# Phosphopantetheine Adenylyltransferase and a Helical Minibinder: A Study in Substitutions

The target is phosphopantetheine adenylyltransferase from a Saprospiraceae bacterium, an enzyme of coenzyme A biosynthesis. The binder is a 70-residue minibinder. Each chain is numbered sequentially.

Target sequence: MKIAVFPGSFDPITSGHVDIVKRAIPLFDEIVVAIGENTQKTYLYSLDQRLTWLRKVFRDEPTIRIDHYEGLTAHYCRDINAHYMIRGLRNASDFDYEKTISQLNSIVVDNLETVFLISRPSFSHISSTIVREIIKGEGDASPFLPPEIQV

Starting design: DEEDDEEEYKRIEKLIDKKAKKHGKELKYLYKSLQKKGQSLSEIYKALAIFVVDEFGDDEEEEEVKEALR

Here is the predicted structure of the unmutated complex.
Amino acid sequence: MKIAVFPGSFDPITSGHVDIVKRAIPLFDEIVVAIGENTQKTYLYSLDQRLTWLRKVFRDEPTIRIDHYEGLTAHYCRDINAHYMIRGLRNASDFDYEKTISQLNSIVVDNLETVFLISRPSFSHISSTIVREIIKGEGDASPFLPPEIQV
Amino acid sequence: DEEDDEEEYKRIEKLIDKKAKKHGKELKYLYKSLQKKGQSLSEIYKALAIFVVDEFGDDEEEEEVKEALR
Repeated sequence: MKIAVFPGSFDPITSGHVDIVKRAIPLFDEIVVAIGENTQKTYLYSLDQRLTWLRKVFRDEPTIRIDHYEGLTAHYCRDINAHYMIRGLRNASDFDYEKTISQLNSIVVDNLETVFLISRPSFSHISSTIVREIIKGEGDASPFLPPEIQV
Repeated sequence: DEEDDEEEYKRIEKLIDKKAKKHGKELKYLYKSLQKKGQSLSEIYKALAIFVVDEFGDDEEEEEVKEALR
């Protein structure tokens, strides 16, 4: 059984995230979209709100499970018997960063592979950081969000 | 050389203590694994900084690391 984890803060989930996850569906038997929680981080939205949004966005996808965890992402993958991690690439500097993460995660846990999907052009400029900036400035973030979400 | 290595080691220890205190065992394992593969202390420090920032950093710290990679 091929289980993949797509980790992130999802603060909030964006249409860029949704594009990556949905394109990965045919590659795996199950995808766990998982919020990595760090008590030392400040988030714009509560964990419960972020989880609620993830469940709403993926409610019609039977092979997607929503979860959250604390601690190292690689340990979470091991603990749920997921041998794959999914990450998106938007540009060249993402690759250098993500290559390092992938290599170190495979040292922490044997038999853990990272699968990269390259963002489509229409989603390559979208990030939670930009979305949060628009929201804090009282702008309209709806073009960058899944239609199920109102902030 | 020995001084350079000791200073890099101190920087790695500070990074672990600052960001990943609960995970010191795993970070030391990563350090030793990278050292065994022949990576320099500078390369190890860079790799561990990226890892700690991705797992435990905020958006500002992540942006700073990505900028440094350009």

Helix 2 of the binder lays Tyr29, Leu30, Ser33 and Leu34 along a nonpolar ridge of the target formed by Leu104, Ile107 and Val108. Helix 3 sets Ile50, Phe51 and Phe56 against target residues Tyr97, Thr100, Ile101, Leu104 and Leu72, while its Asp54 and Glu55 make polar contacts with Arg87, Tyr97 and Thr73. Helix 4 crosses Tyr97 with Glu62, Val65, Lys66 and Leu69, and adds salt bridges from Asp59 to Arg132 and from Lys66 to Asp94.

Structures and binding effects alike are computed, read from a structure prediction model's view of the interface, and nothing here is measured. In each trial, substitutions are made in the best design so far, called the parent. A variant becomes the new parent only if it is predicted to bind better.

## Trial 1: Asp54Val/Phe56Leu/Arg70Lys

Once the Asp54Val/Phe56Leu/Arg70Lys variant is considered, binding is expected to decrease greatly relative to the parent. Asp54, on helix 3, forms a salt bridge with target Arg87 and hydrogen bonds to Tyr97; Val54 keeps only the packing on Tyr97 and Ile101. Leu56 loses the backbone hydrogen bond to Asn38 and most of the contact with Leu72. Residue 70 matters little to the contacts. Valine is probably too small and nonpolar to repay the lost polar contacts, though the effects of 54 and 56 cannot be separated. The parent stands.

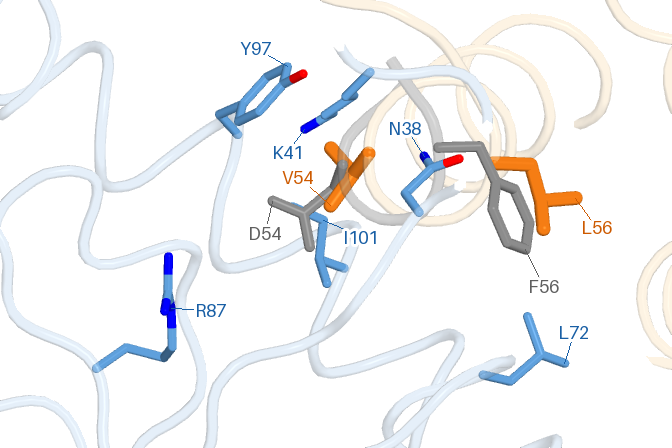
Asp54Val and Phe56Leu near target residues Asn38, Leu72, Arg87, Tyr97 and Ile101, with old side chains gray, new ones orange and the target blue. Only one of the repeated predictions is pictured each time, with dashes for its possible hydrogen bonds; the description keeps to bonds found in a majority of the models.

## Trial 2: Ile50Thr/Gly57Asp

Once Ile50Thr/Gly57Asp is made, the binder is predicted to grip the target far more loosely than the parent does. Ile50 sits on helix 3 against target Tyr97, Thr100 and Ile101, and Gly57, in the following loop, offers a backbone hydrogen bond to Lys41. The model finds no reliable placement for the variant, so its new contacts cannot be read. Threonine's polarity plausibly suits the nonpolar part of this site poorly, but Gly57Asp may share the blame. The parent stands.

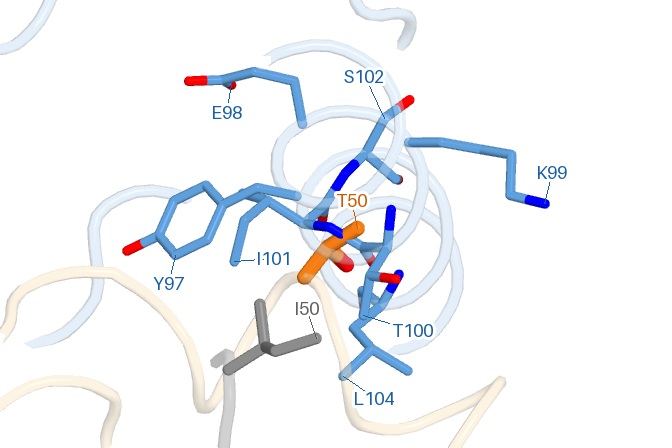
Ile50Thr, with the variant laid onto the earlier design's pose, near target residues Tyr97, Thr100, Ile101 and Leu104.

## Trial 3: Leu30Phe/Phe51Leu

For Leu30Phe/Phe51Leu, the consequence for complex formation with the target is a predicted loss, and a large one. Leu30, on helix 2, packs against target Leu104, Ile107 and Val108; Phe51, on helix 3, covers Leu72 and Leu104. The variant's pose is too uncertain to show what replaces these contacts. Both new residues are nonpolar, so size and shape, rather than polarity, may be at fault. The parent stands.

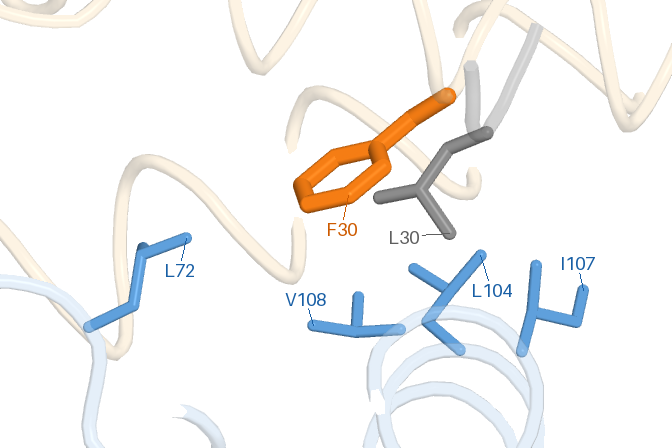
Leu30Phe near target residues Leu72, Leu104, Ile107 and Val108.

## Trial 4: Ala47Ser/Asp54Ser

Once the Ala47Ser/Asp54Ser variant is considered, binding is expected to stay about level with the parent. Residue 47, on helix 3, lightly touches target Thr100 and Leu104 before and after. Ser54 gives up the salt bridge with Arg87 but keeps a backbone hydrogen bond to Tyr97 and the packing on Tyr97 and Ile101. The inference is that the charge at 54 is not essential. The parent stands.

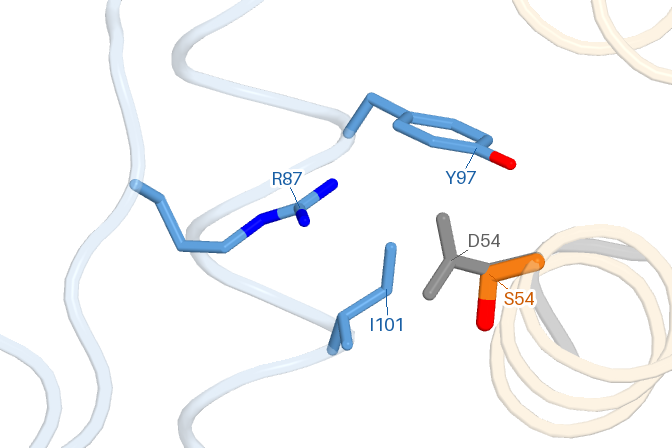
Asp54Ser near target residues Arg87, Tyr97 and Ile101.

## Trial 5: Glu26Ala/Phe51Arg/Arg70Gln

Once Glu26Ala/Phe51Arg/Arg70Gln is made, the binder is predicted to grip the target far more loosely than the parent does. Glu26, on helix 2, packs on target Leu72 and His75, Phe51 on Leu72 and Leu104, and Arg70 only grazes Ser93. The variant yields no trustworthy pose. A charged arginine in place of phenylalanine plausibly fits a nonpolar patch badly, but the trial does not isolate it. The parent stands.

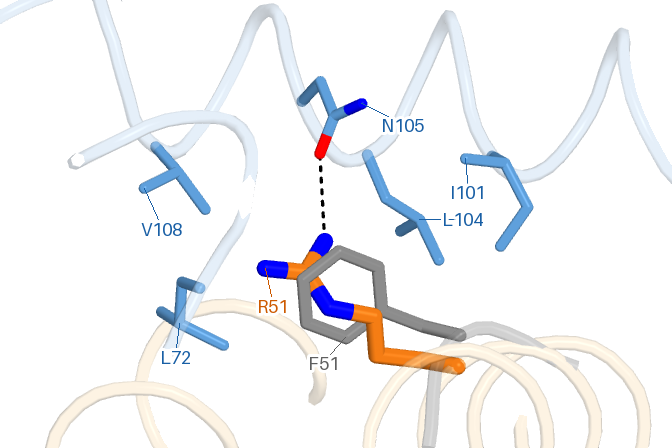
Phe51Arg near target residues Leu72, Ile101, Leu104, Asn105 and Val108.

## Trial 6: Lys37Gln/Lys46Leu

For Lys37Gln/Lys46Leu, the consequence for complex formation with the target is, by prediction, no real difference. Residue 37, at the end of helix 2, makes slight contact with target Ile107 either way, and residue 46, on helix 3, has no lasting contact either way. Positions this marginal probably have little to lose. The parent stands.

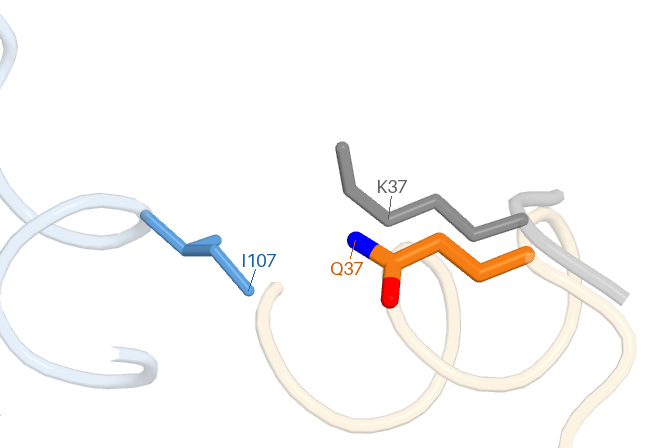
Lys37Gln near target residue Ile107.

## Trial 7: Ile50Val/Phe51Trp

Once the Ile50Val/Phe51Trp variant is considered, binding is expected to increase relative to the parent. Val50 keeps the packing of Ile50 on target Tyr97, Thr100 and Ile101. Trp51 retains Leu72 and Leu104, reaches Val108 and adds a hydrogen bond to Asn105. Asp54 loses one of its hydrogen bonds to Tyr97. Tryptophan's larger aromatic surface, with its polar NH, is a likely reason, although the two substitutions are not tested apart. Both are carried forward in the new parent.

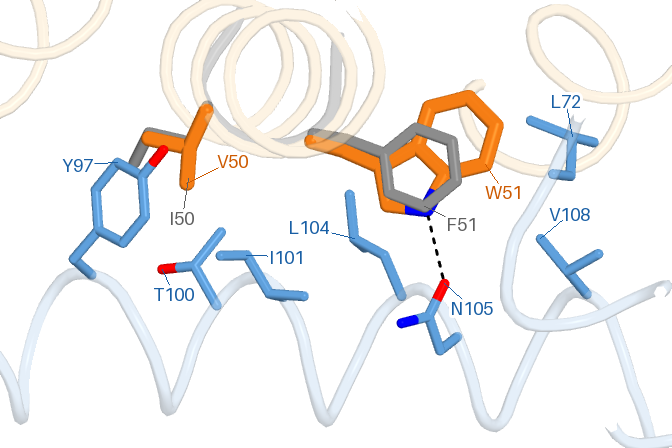
Phe51Trp and Ile50Val near target residues Leu72, Tyr97, Ile101, Leu104, Asn105 and Val108.

## Trial 8: Lys37Arg/Asp54Val/Glu62Ala

Once Lys37Arg/Asp54Val/Glu62Ala is made, the binder is predicted to grip the target far more loosely than the parent does. Val54 again loses the salt bridge with target Arg87 and the backbone hydrogen bond to Tyr97, keeping its packing. Ala62, on helix 4, only skims Tyr97, and nearby Leu69 loses Tyr97 and Asp96. Arg37 touches Ile107 as lightly as Lys37 did. Smaller side chains at 54 and 62 probably leave Tyr97 less well covered; their shares remain unknown. The parent stands.

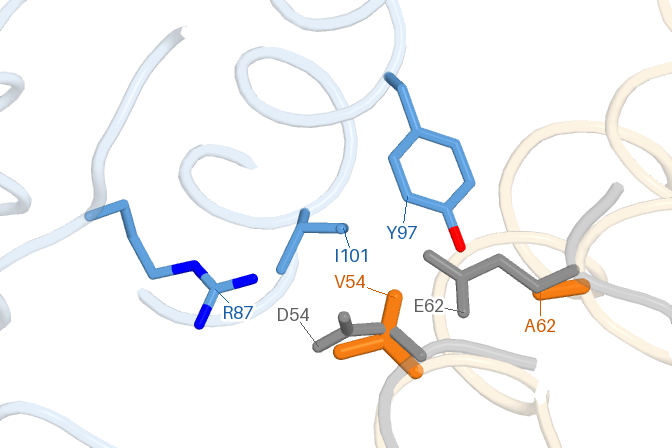
Asp54Val and Glu62Ala near target residues Arg87, Tyr97 and Ile101.

## Trial 9: Leu30Ile/Leu34Ile/Glu62Pro

For Leu30Ile/Leu34Ile/Glu62Pro, the consequence for complex formation with the target is a predicted loss, again large. Leu30 and Leu34 face target Leu104 from helix 2, with Leu30 also reaching Ile107 and Val108; Glu62 packs on Tyr97 from helix 4. No dependable pose emerges for the variant. Proline is a poor fit inside a helix and is a plausible cause, but the isoleucines cannot be cleared. The parent stands.

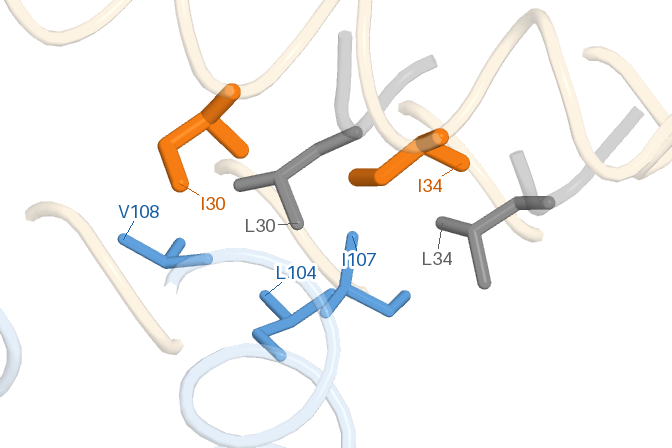
Leu30Ile and Leu34Ile near target residues Leu104, Ile107 and Val108.

## Trial 10: Tyr9Ile/Asp54Trp/Lys66Arg

Once the Tyr9Ile/Asp54Trp/Lys66Arg variant is considered, binding is expected to increase relative to the parent. Trp54 gives up the polar contacts of Asp54 with target Arg87 and Tyr97, but packs on Thr73, Met85, Tyr97 and Ile101. Arg66, on helix 4, keeps the salt bridge with Asp94 and the packing on Tyr97, still close to the like-charged Arg90. Residue 9, on helix 1, has no steady contact before or after. The broad aromatic surface of Trp54 is the likeliest reason, since the contacts change chiefly there. All three substitutions are carried forward in the new parent.

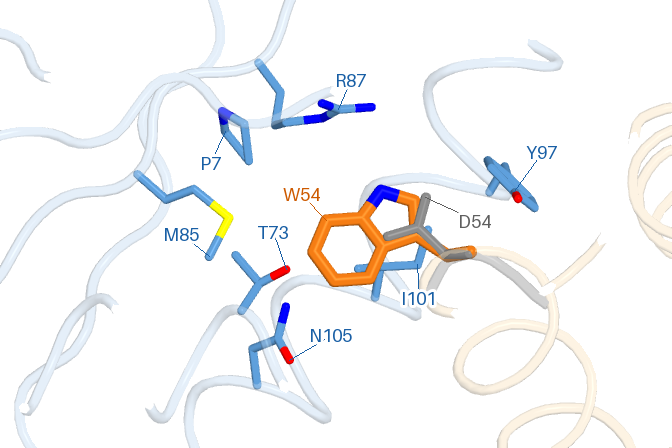
Asp54Trp near target residues Thr73, Met85, Arg87, Tyr97 and Ile101.

## Trial 11: Leu48Ile/Glu55Asn/Glu64Ile

Once Leu48Ile/Glu55Asn/Glu64Ile is made, the binder is predicted to grip the target about as tightly as the parent does. Asn55, on helix 3, keeps its packing on target Leu72 and a side-chain hydrogen bond to the backbone of Thr73, while losing other contact with Thr73. Residue 48 grazes Leu104 in both designs, and residue 64 stays clear of the target. Asparagine, also polar, probably preserves enough of glutamate's role. The parent stands.

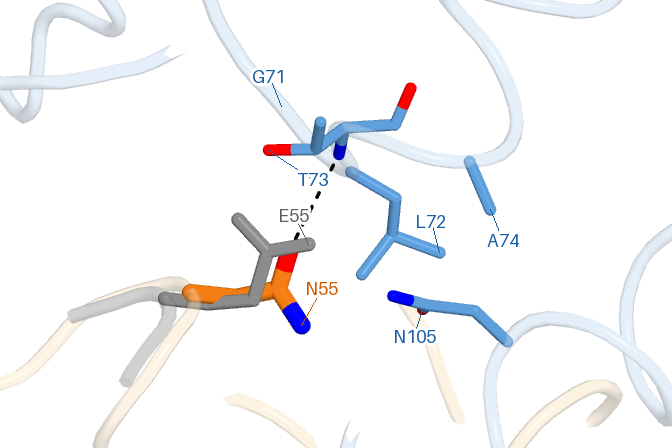
Glu55Asn near target residues Gly71, Leu72, Thr73, Ala74 and Asn105.

## Trial 12: His23Tyr/Ala47Met/Arg70Gln

For His23Tyr/Ala47Met/Arg70Gln, the consequence for complex formation with the target is, by prediction, no real difference. Tyr23, in the loop before helix 2, packs on target Leu72 as His23 does; both are aromatic. Met47 turns a light touch on Thr100 and Leu104 into fuller packing, with no visible benefit overall. Residue 70 makes no steady contact. The parent stands.

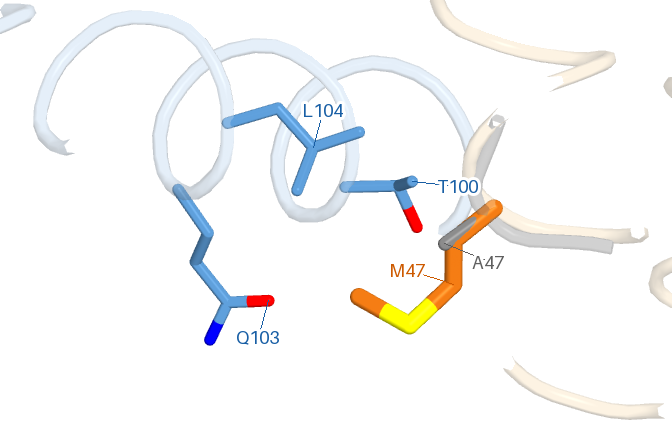
Ala47Met near target residues Thr100, Gln103 and Leu104.

## Trial 13: Leu30Arg/Leu34Phe/Glu55His

Once the Leu30Arg/Leu34Phe/Glu55His variant is considered, binding is expected to decrease greatly relative to the parent. Arg30 hydrogen-bonds to the backbone of target Ile107 but no longer packs on Leu104 or Val108. Phe34 trades Leu104 for Ile107. His55 keeps Leu72 and a side-chain hydrogen bond to the backbone of Thr73. Elsewhere, Glu26 loses Leu72 and His75, and Tyr29 loses Ile107. A charged residue at 30 probably suits the nonpolar ridge poorly, though no single substitution is isolated. The parent stands.

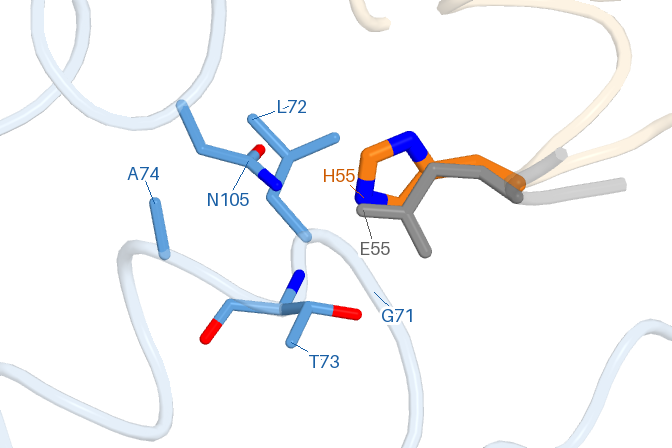
Glu55His near target residues Gly71, Leu72, Thr73, Ala74 and Asn105.

## Trial 14: Phe56Asn/Leu69Val

Once Phe56Asn/Leu69Val is made, the binder is predicted to grip the target far more loosely than the parent does. Asn56, at the end of helix 3, keeps the backbone hydrogen bond to target Asn38 but loses the packing on Leu72. Val69, on helix 4, keeps Asp96 and loses Tyr97. Both positions give up nonpolar contact, a plausible joint cause. The parent stands.

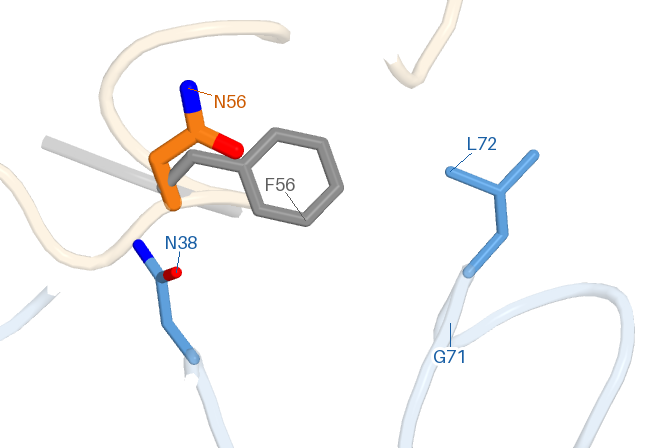
Phe56Asn near target residues Asn38, Gly71 and Leu72.

## Trial 15: Trp51Phe/Trp54Phe/Glu55Asn

For Trp51Phe/Trp54Phe/Glu55Asn, the consequence for complex formation with the target is, by prediction, no real difference. Phe51 loses the hydrogen bond to target Asn105 but packs on Leu72, Leu104 and Val108. Phe54 covers Thr73, Arg87 and Ile101, and Asn55 keeps its hydrogen bonds to Thr73. An aromatic ring at 51 and 54 seems to be enough in this setting. The parent stands.

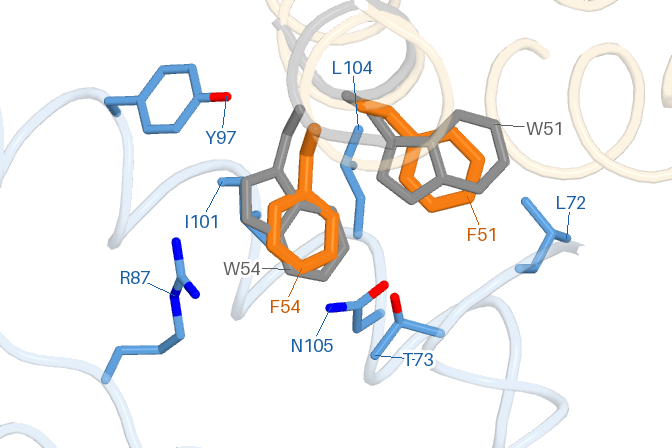
Trp54Phe and Trp51Phe near target residues Leu72, Thr73, Arg87, Tyr97, Ile101, Leu104 and Asn105.

## Trial 16: Glu26Lys/Leu30Gln/Leu48Met

Once the Glu26Lys/Leu30Gln/Leu48Met variant is considered, binding is expected to decrease greatly relative to the parent. Lys26 leaves target Leu72 and His75 and comes near the like-charged Arg78. Gln30 only brushes Ile107 and Val108, and Tyr29 and Ser33 lose Ile107. Met48 behaves as Leu48 did. Like charge at 26 and polarity at 30 are both plausible causes, not separable here. The parent stands.

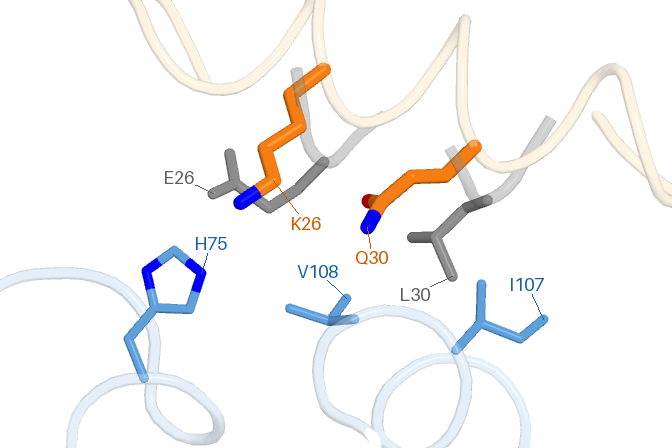
Leu30Gln and Glu26Lys, with the old binder laid onto the new pose, near target residues His75, Ile107 and Val108.

## Trial 17: Trp51Gln/Trp54Ile/Glu55Arg

Once Trp51Gln/Trp54Ile/Glu55Arg is made, the binder is predicted to grip the target far more loosely than the parent does. The parent's Trp51 covers target Leu72 and Leu104, Trp54 covers Met85, Tyr97 and Ile101, and Glu55 hydrogen-bonds to Thr73. The variant has no pose firm enough to interpret. Removing both aromatic side chains is a plausible cause, with the charge reversal at 55 a possible contributor. The parent stands.

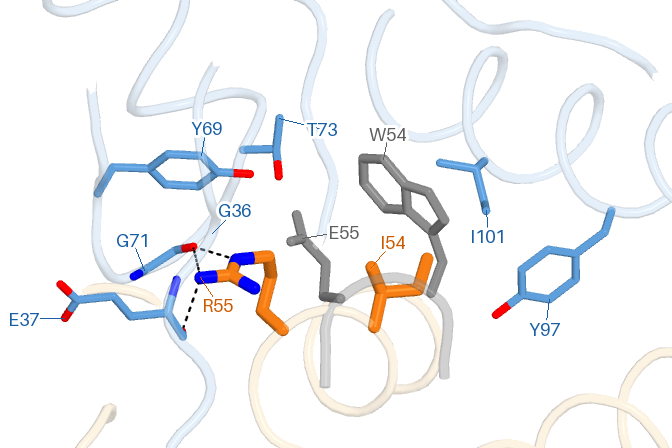
Glu55Arg and Trp54Ile near target residues Gly71, Thr73, Tyr97 and Ile101.

## Trial 18: Lys19Asp/Ser33Thr

For Lys19Asp/Ser33Thr, the consequence for complex formation with the target is a predicted loss, and a large one. Yet Thr33, on helix 2, still packs on target Ile107, and Asp19, on helix 1, still brushes Gln40. The contacts do not explain the result. The parent stands.

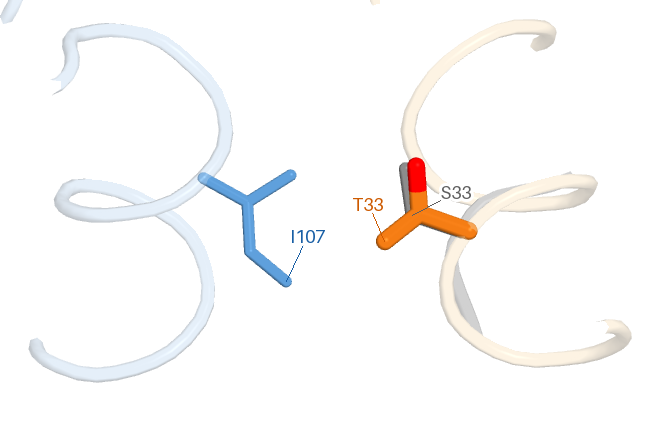
Ser33Thr near target residue Ile107.

## Trial 19: Phe56Tyr/Arg66Asp/Leu69Met

Once the Phe56Tyr/Arg66Asp/Leu69Met variant is considered, binding is expected to decrease greatly relative to the parent. Tyr56 packs on target Asn38 but loses Leu72 and the backbone hydrogen bond. Asp66 loses the salt bridge with Asp94, Met69 loses Asp96 and Tyr97, and Glu62 also leaves Tyr97. Reversing the charge opposite Asp94 is a plausible cause, but not an isolated one. The parent stands.

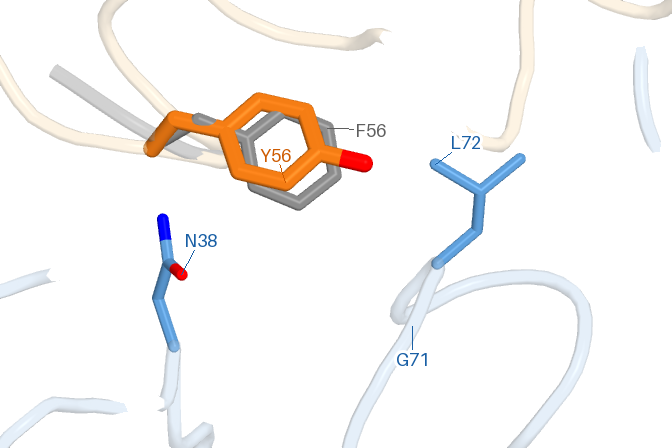
Phe56Tyr near target residues Asn38, Gly71 and Leu72.

## The Final Design

The best design is the parent set in Trial 10, carrying Tyr9Ile, Ile50Val, Phe51Trp, Asp54Trp and Lys66Arg. It is predicted to bind far better than the starting design.

Final design: DEEDDEEEIKRIEKLIDKKAKKHGKELKYLYKSLQKKGQSLSEIYKALAVWVVWEFGDDEEEEEVREALR

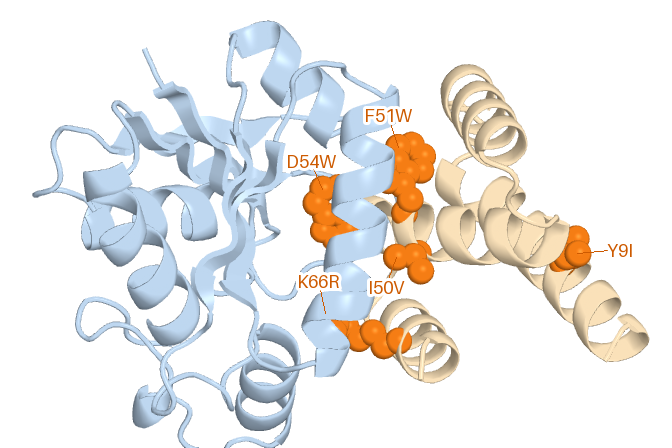
The whole final complex, with the target pale blue, the binder pale orange and the side chains that differ from the start shown as orange spheres.

## What This Target Wants from a Binder

The predictions favor a mostly nonpolar, aromatic-rich helix 3. Positions 51 and 54 carry much of the interface: tryptophan serves at both, and phenylalanine holds level when placed at both together. At 51, leucine, arginine and glutamine all appear in variants that fare far worse. At 54, serine is tolerated in place of aspartate, whereas valine and isoleucine appear only in losing combinations. Position 50 accepts isoleucine or valine against target Tyr97 and Ile101; threonine is doubtful.

On helix 2, leucine at 30 is the safest choice against Leu104, Ile107 and Val108, since every replacement tried falls in a much weaker variant. Leucine at 34 and glutamate at 26 also look worth keeping, with less certainty because their replacements always came in company. The same caution applies to phenylalanine at 56, which covers Leu72, and to leucine at 69, which meets Tyr97.

Polar contacts help at the rim. Position 55 suits glutamate or asparagine facing Thr73, and position 66 suits a positive charge facing Asp94. What to avoid, on these predictions, is polar or charged residues against the Leu104 to Val108 ridge, positive charge near Arg78, and proline within helix 4. Positions 37, 46, 47 and 64 look permissive, and are better places for variety than the core.